User: The target is a DUF4174 domain-containing protein from Vibrionaceae.

Target: MCRLPLLALIAFSASVASYPAYEPSWTHRSILYFAPSEDEYVRQFLYETLTNECALKERDVVTLVMTHDGFTEPSWLKLEFDVAKLAKIYRIDEEEHTAILIGKDGEEKYRWGKETDWSFINELIDSMPMRQREMRLQGSPCSI

Starting minibinder: SERELSKAELRKMARALLNNGVYSKKQRKALKKFFRERLGDDADPDLFADDDDDDDDDDEETARKRARAAGLQLNQMYQRRQAAAAQ

All structures and effects on binding here are computed, not measured.

The first step is M13->Q, R64->K, K65->I and M77->F. Binder M77, in helix 3, rests against target W76, E80 and F81, and R64 forms a salt bridge with target E107. What happens?

Reply: It ranks far lower, with no reliable pose, so the starting design stays. A rigid ring may fit poorly where methionine can bend, but no substitution is isolated.

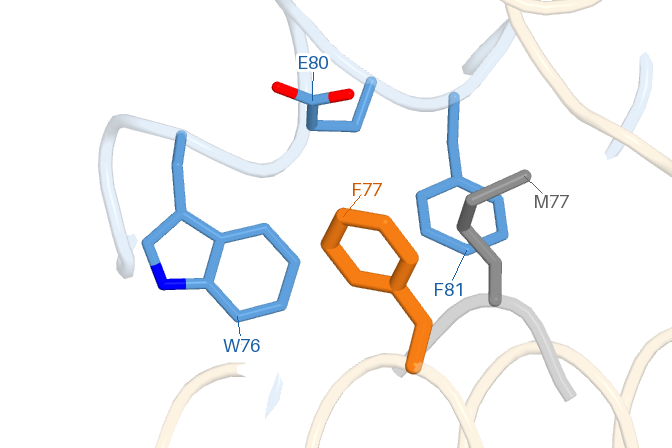
M77->F by target W76, E80 and F81, with old side chains gray, new ones orange and target residues blue. These views use one predicted model apiece and draw its polar contacts as dashes; the text goes by what most predictions agree on, which may be fewer bonds.

User: What about G71->A and R81->H in helix 3? G71's backbone hydrogen-bonds to target Y90, and R81 pairs with target E80 beside W76.

Reply: The modelled interface improves, and both carry forward. The pose shifts, A71 nestles against target W26, I102 and G106, and H81 hydrogen-bonds to E80. The added methyl plausibly fills a small hollow while steadying the helix.

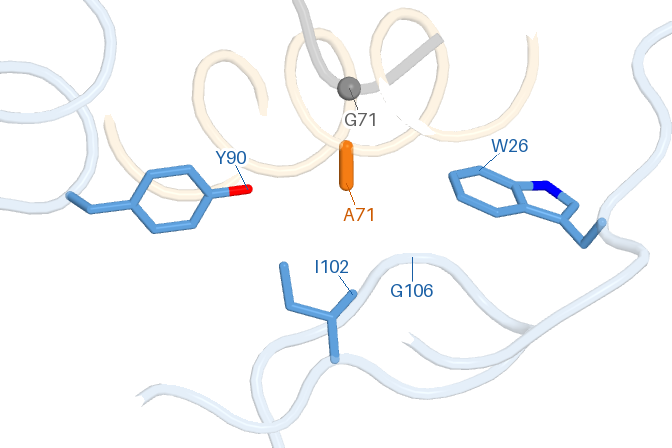
G71->A among target W26, Y90, I102 and G106.

User: Next come L31->P, D58->T, R64->H and Q79->H. Binder L31 touches target Y19, R64 pairs with target E107, and Q79 hydrogen-bonds to target S25 and T27.

Reply: This scores below the best design so far. H79 loses those bonds, H64 trades the salt bridge for a hydrogen bond, and P31 leaves Y19. Proline may also disturb helix 2.

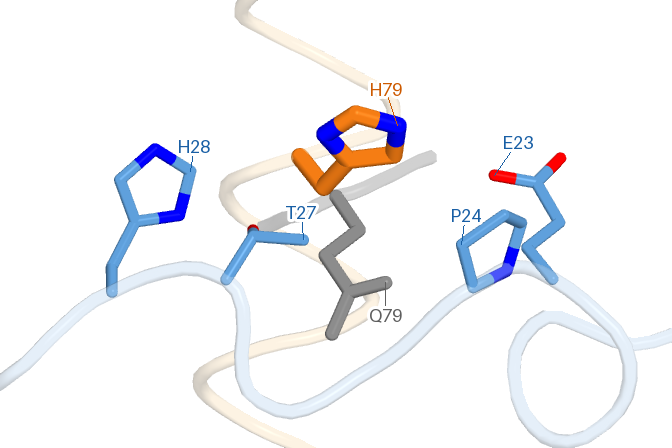
Q79->H near target T27 and H28, with the old binder overlaid on the new pose.

User: And D54->L, A71->P, Q79->S and R80->E? Binder A71 sits against target W26, I102 and G106, Q79 bonds to target S25 and T27, and R80 touches target S18.

Reply: Predicted affinity is much lower, and no dependable pose emerges. Proline within the main contact helix is a likely culprit, since it breaks backbone hydrogen bonding.

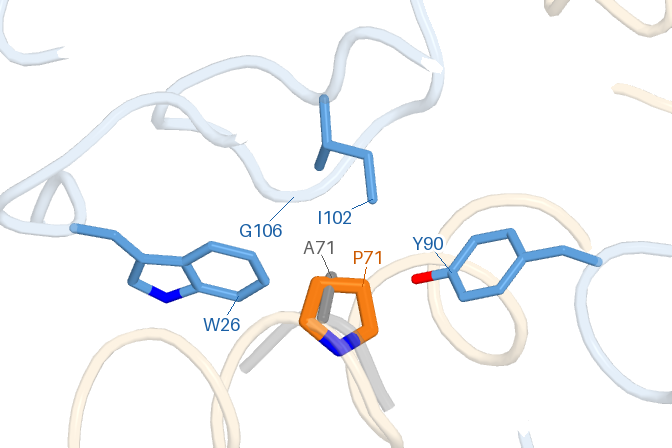
A71->P among target W26, Y90, I102 and G106.

User: How about A63->E, R66->D, L72->R and Y78->F? Binder L72 lies on target P24 and W26, and Y78 on target H28, V62, L64 and W76.

Reply: The predicted effect is strongly negative, leaving the binder's placement uncertain. Putting charge against W26 or removing the tyrosine hydroxyl could each contribute.

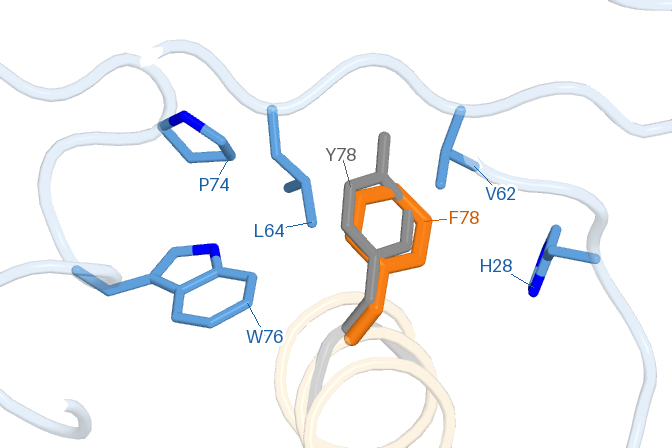
Y78->F near target H28, V62, L64 and W76.

User: Now D54->E, R68->E, Q76->R and M77->H. Binder R68 pairs with target E107 and bonds to D105's backbone, Q76 touches target P20, and M77 meets target W76, E80 and F81.

Reply: It ranks lower. H77 hydrogen-bonds to E80, but R76 loses contact, E68 only grazes the target, and binder R64's salt bridge disappears. Glutamate is probably repelled by this acidic patch.

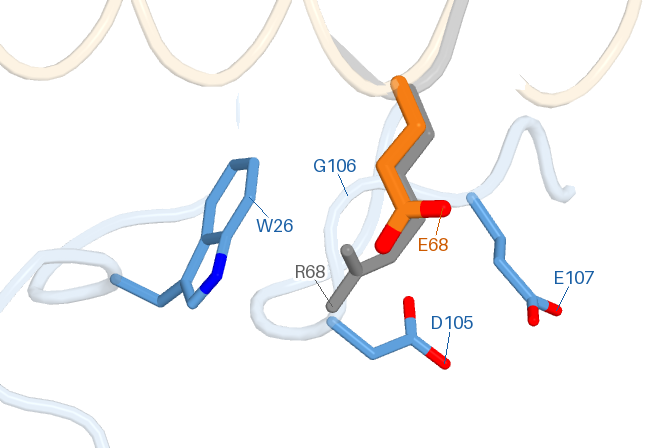
R68->E near target W26, D105, G106 and E107.

User: What of K12->A, Y23->F, S24->T and Q27->S? In a binder loop, Y23 touches target P20 and F81, and S24 bonds backbone to backbone with target E80.

Reply: These score above the best design so far and are kept. F23 stays on F81, while T24 retains the backbone bond and also reaches F81. More nonpolar surface around that ring may explain the gain.

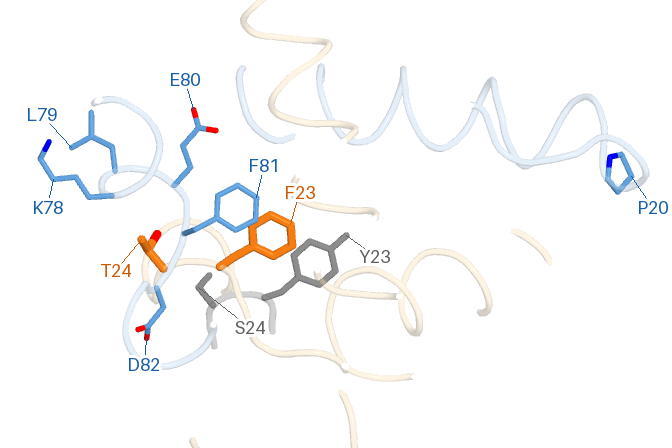
S24->T and Y23->F near target E80, F81 and D82.

User: Next are R3->T, R68->Q, L74->F and R80->W. Binder R68 pairs with target E107, and L74 sits among target L32, L64, F81 and L86.

Reply: The modelled interface deteriorates sharply, with no trustworthy pose. Phenylalanine may overfill the hydrophobic pocket, and glutamine cannot form the salt bridge.

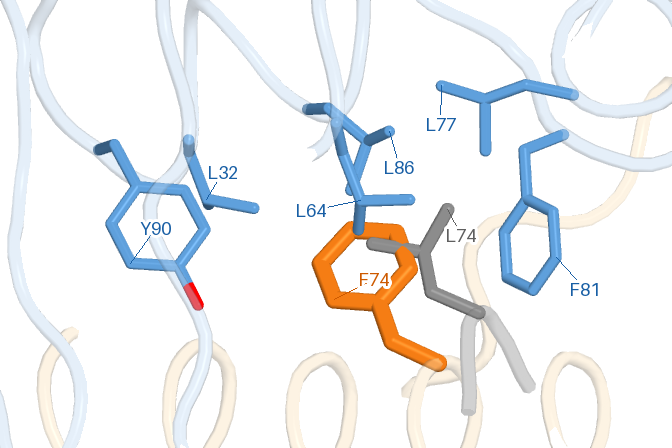
L74->F among target L32, L64, F81 and L86.

User: And V22->W with L31->F? Binder V22 contacts target F81 and L86 and bonds to D82's backbone, while L31 brushes target L9.

Reply: The pair ranks far lower. In a shifted pose, W22 moves to target Y19, F31 has no steady partner, and binder T24 loses its backbone bond. Tryptophan seems too large for valine's niche.

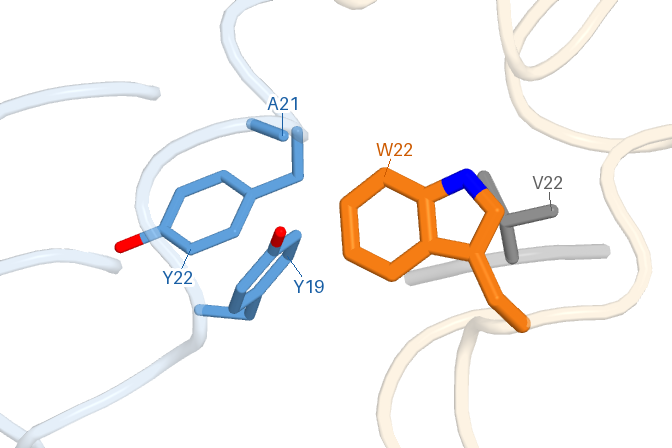
V22->W near target Y19, A21 and Y22, with the old binder overlaid on the new pose.

User: What about L17->E, F23->K, L74->S and Y78->F? Binder F23 touches target F81, while L74 and Y78 cover the patch around target L32, V62 and L64.

Reply: Predicted affinity falls steeply, and the pose is unresolved. Lysine and serine likely strip away hydrophobic contact, obscuring the part F78 plays.

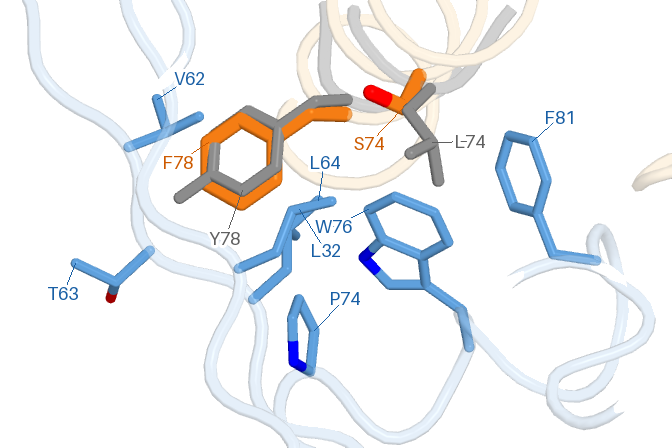
Y78->F and L74->S near target L32, V62, L64, W76 and F81.

User: Then L17->F, F23->L, S27->A and N75->K? Binder F23 touches target F81, and N75 lies by target W26, hydrogen-bonding to H28's backbone and side chain.

Reply: It scores far below the best design so far, without a credible pose. Lysine probably cannot reproduce the short amide's bonds, though the other substitutions may contribute.

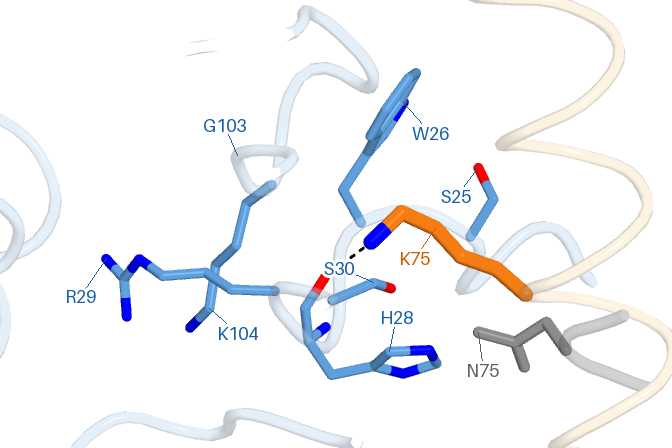
N75->K near target W26 and H28.

User: Now F23->Y, F34->Y, A71->G and L72->K. Binder F23 touches target F81, F34 target L9, and both A71 and L72 target W26.

Reply: The predicted effect is heavily negative. Y23 only skims F81, Y34 moves to target L6 and I10, and K72 meets target E23 and W26. G71 regains its bond to target Y90 but loses alanine's packing, consistent with that methyl mattering.

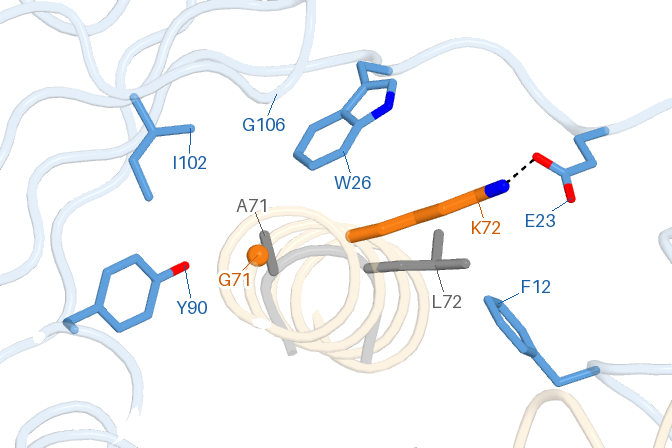
A71->G and L72->K near target E23, W26, Y90 and I102.

User: How about D55->L, A63->R, L72->F and Q73->F? Binder D55 has no steady contact, A63 brushes target R91, L72 touches target W26, and Q73 target F81.

Reply: This ranks higher and becomes the best design so far. L55 reaches target K85, K88 and I89, F72 covers target P24 and W26, and F73 stays on F81. R63 bonds to I89's backbone despite R91's like charge. Binder E60 now pairs with R91, while R64 loses its salt bridge. Broader hydrophobic contact may be responsible.

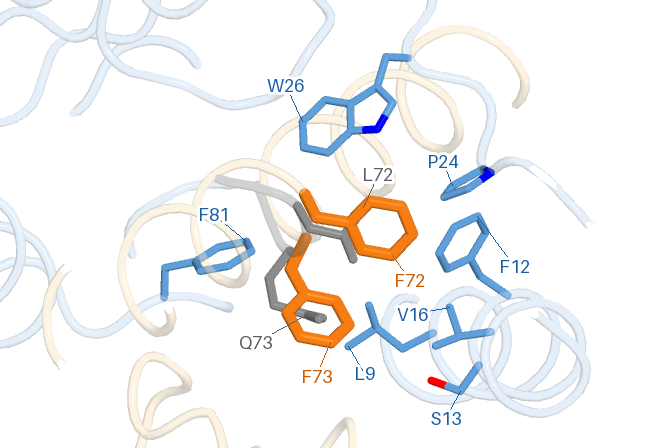
L72->F and Q73->F near target P24, W26 and F81.

User: And F23->W with E60->R? Binder F23 touches target F81, and E60 pairs with target R91.

Reply: Predicted affinity is essentially unchanged, so neither is kept. W23 still meets F81. R60 makes no steady contact and binder R63 leaves target I89, but R64 regains its salt bridge, perhaps compensating.

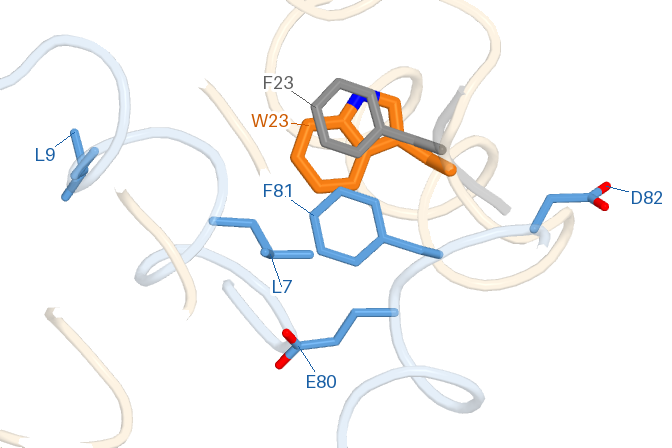
F23->W near target L9, E80 and F81.

User: What of F23->Y, L55->P, A67->Y and F73->Y? Binder F23 and F73 touch target F81, L55 spans target K85, K88 and I89, and A67 sits against target Y90.

Reply: The modelled interface deteriorates. Y67 adds a hydrogen bond to target E108, Y23 and Y73 stay on F81, and P55 loses K85. The hydroxyls may suit F81's surroundings poorly, but the contacts give no clear explanation.

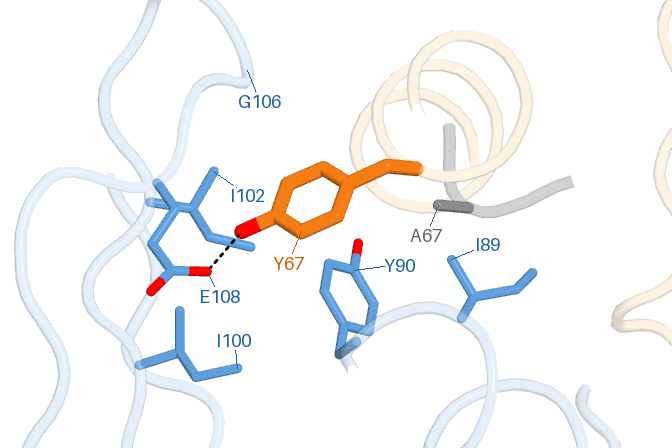
A67->Y near target I89, Y90 and E108.

User: Next are A16->D, N20->L, K26->E and A69->K. None of these binder positions steadily touches the target.

Reply: The predicted effect is positive, and all are kept. D16 hydrogen-bonds to target Y19, E26 grazes target L6, and L20 and K69 make no lasting contact. As the pose shifts, binder M13 also reaches Y19, so engaging helix 1 may be the benefit.

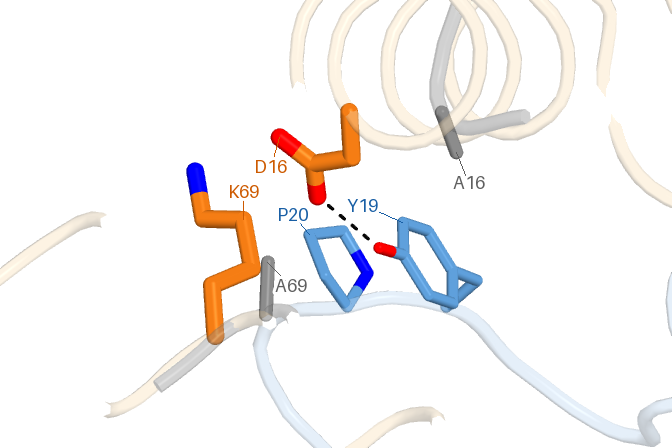
A16->D and A69->K, with target Y19 and P20.

User: Which design is best overall, and what does this target want?

Reply: That last design, which ranks far above the start and has a confidently predicted interface: SERELSKAELRAMARDLLNLGVFTKESRKALKKFFRERLGDDADPDLFADDDDDLDDDDEETRRKRARKAAFFLNQMYQRHQAAAAQ

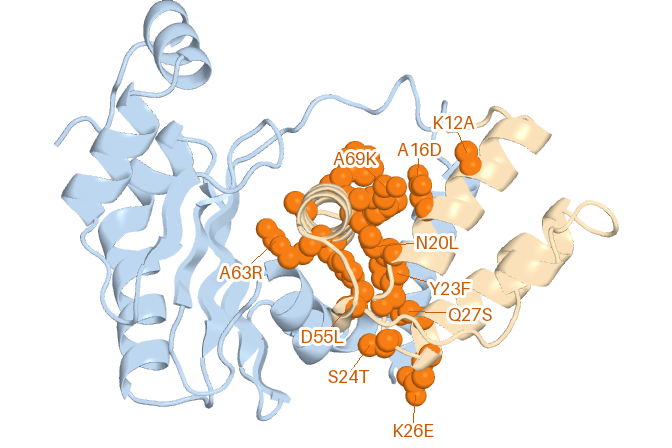
The final complex, target pale blue and binder pale orange, with side chains that differ from the start as orange spheres.

The predictions favor a mostly hydrophobic face on binder helix 3: small A71 against target W26 and I102, aromatic F72 by target W26 and F12, L74 in the pocket of target L32, L64, F81 and L86, and flexible M77 with Y78 around target W76. Polar anchors flank it: binder N75 to target H28, Q79 to target T27, and positive R68 to target E107.

Elsewhere, they favor compact binder V22, nonpolar aromatic F23 and T24 around target F81, binder L55 by target I89, and binder D16 at target Y19.

Designs rank lower with proline or glycine at binder position 71, positive charge at 72, tryptophan at 22, tyrosine at 23, or replacements for R68, L74, N75, M77 or Y78. Because substitutions always come in groups, these individual preferences remain inferences.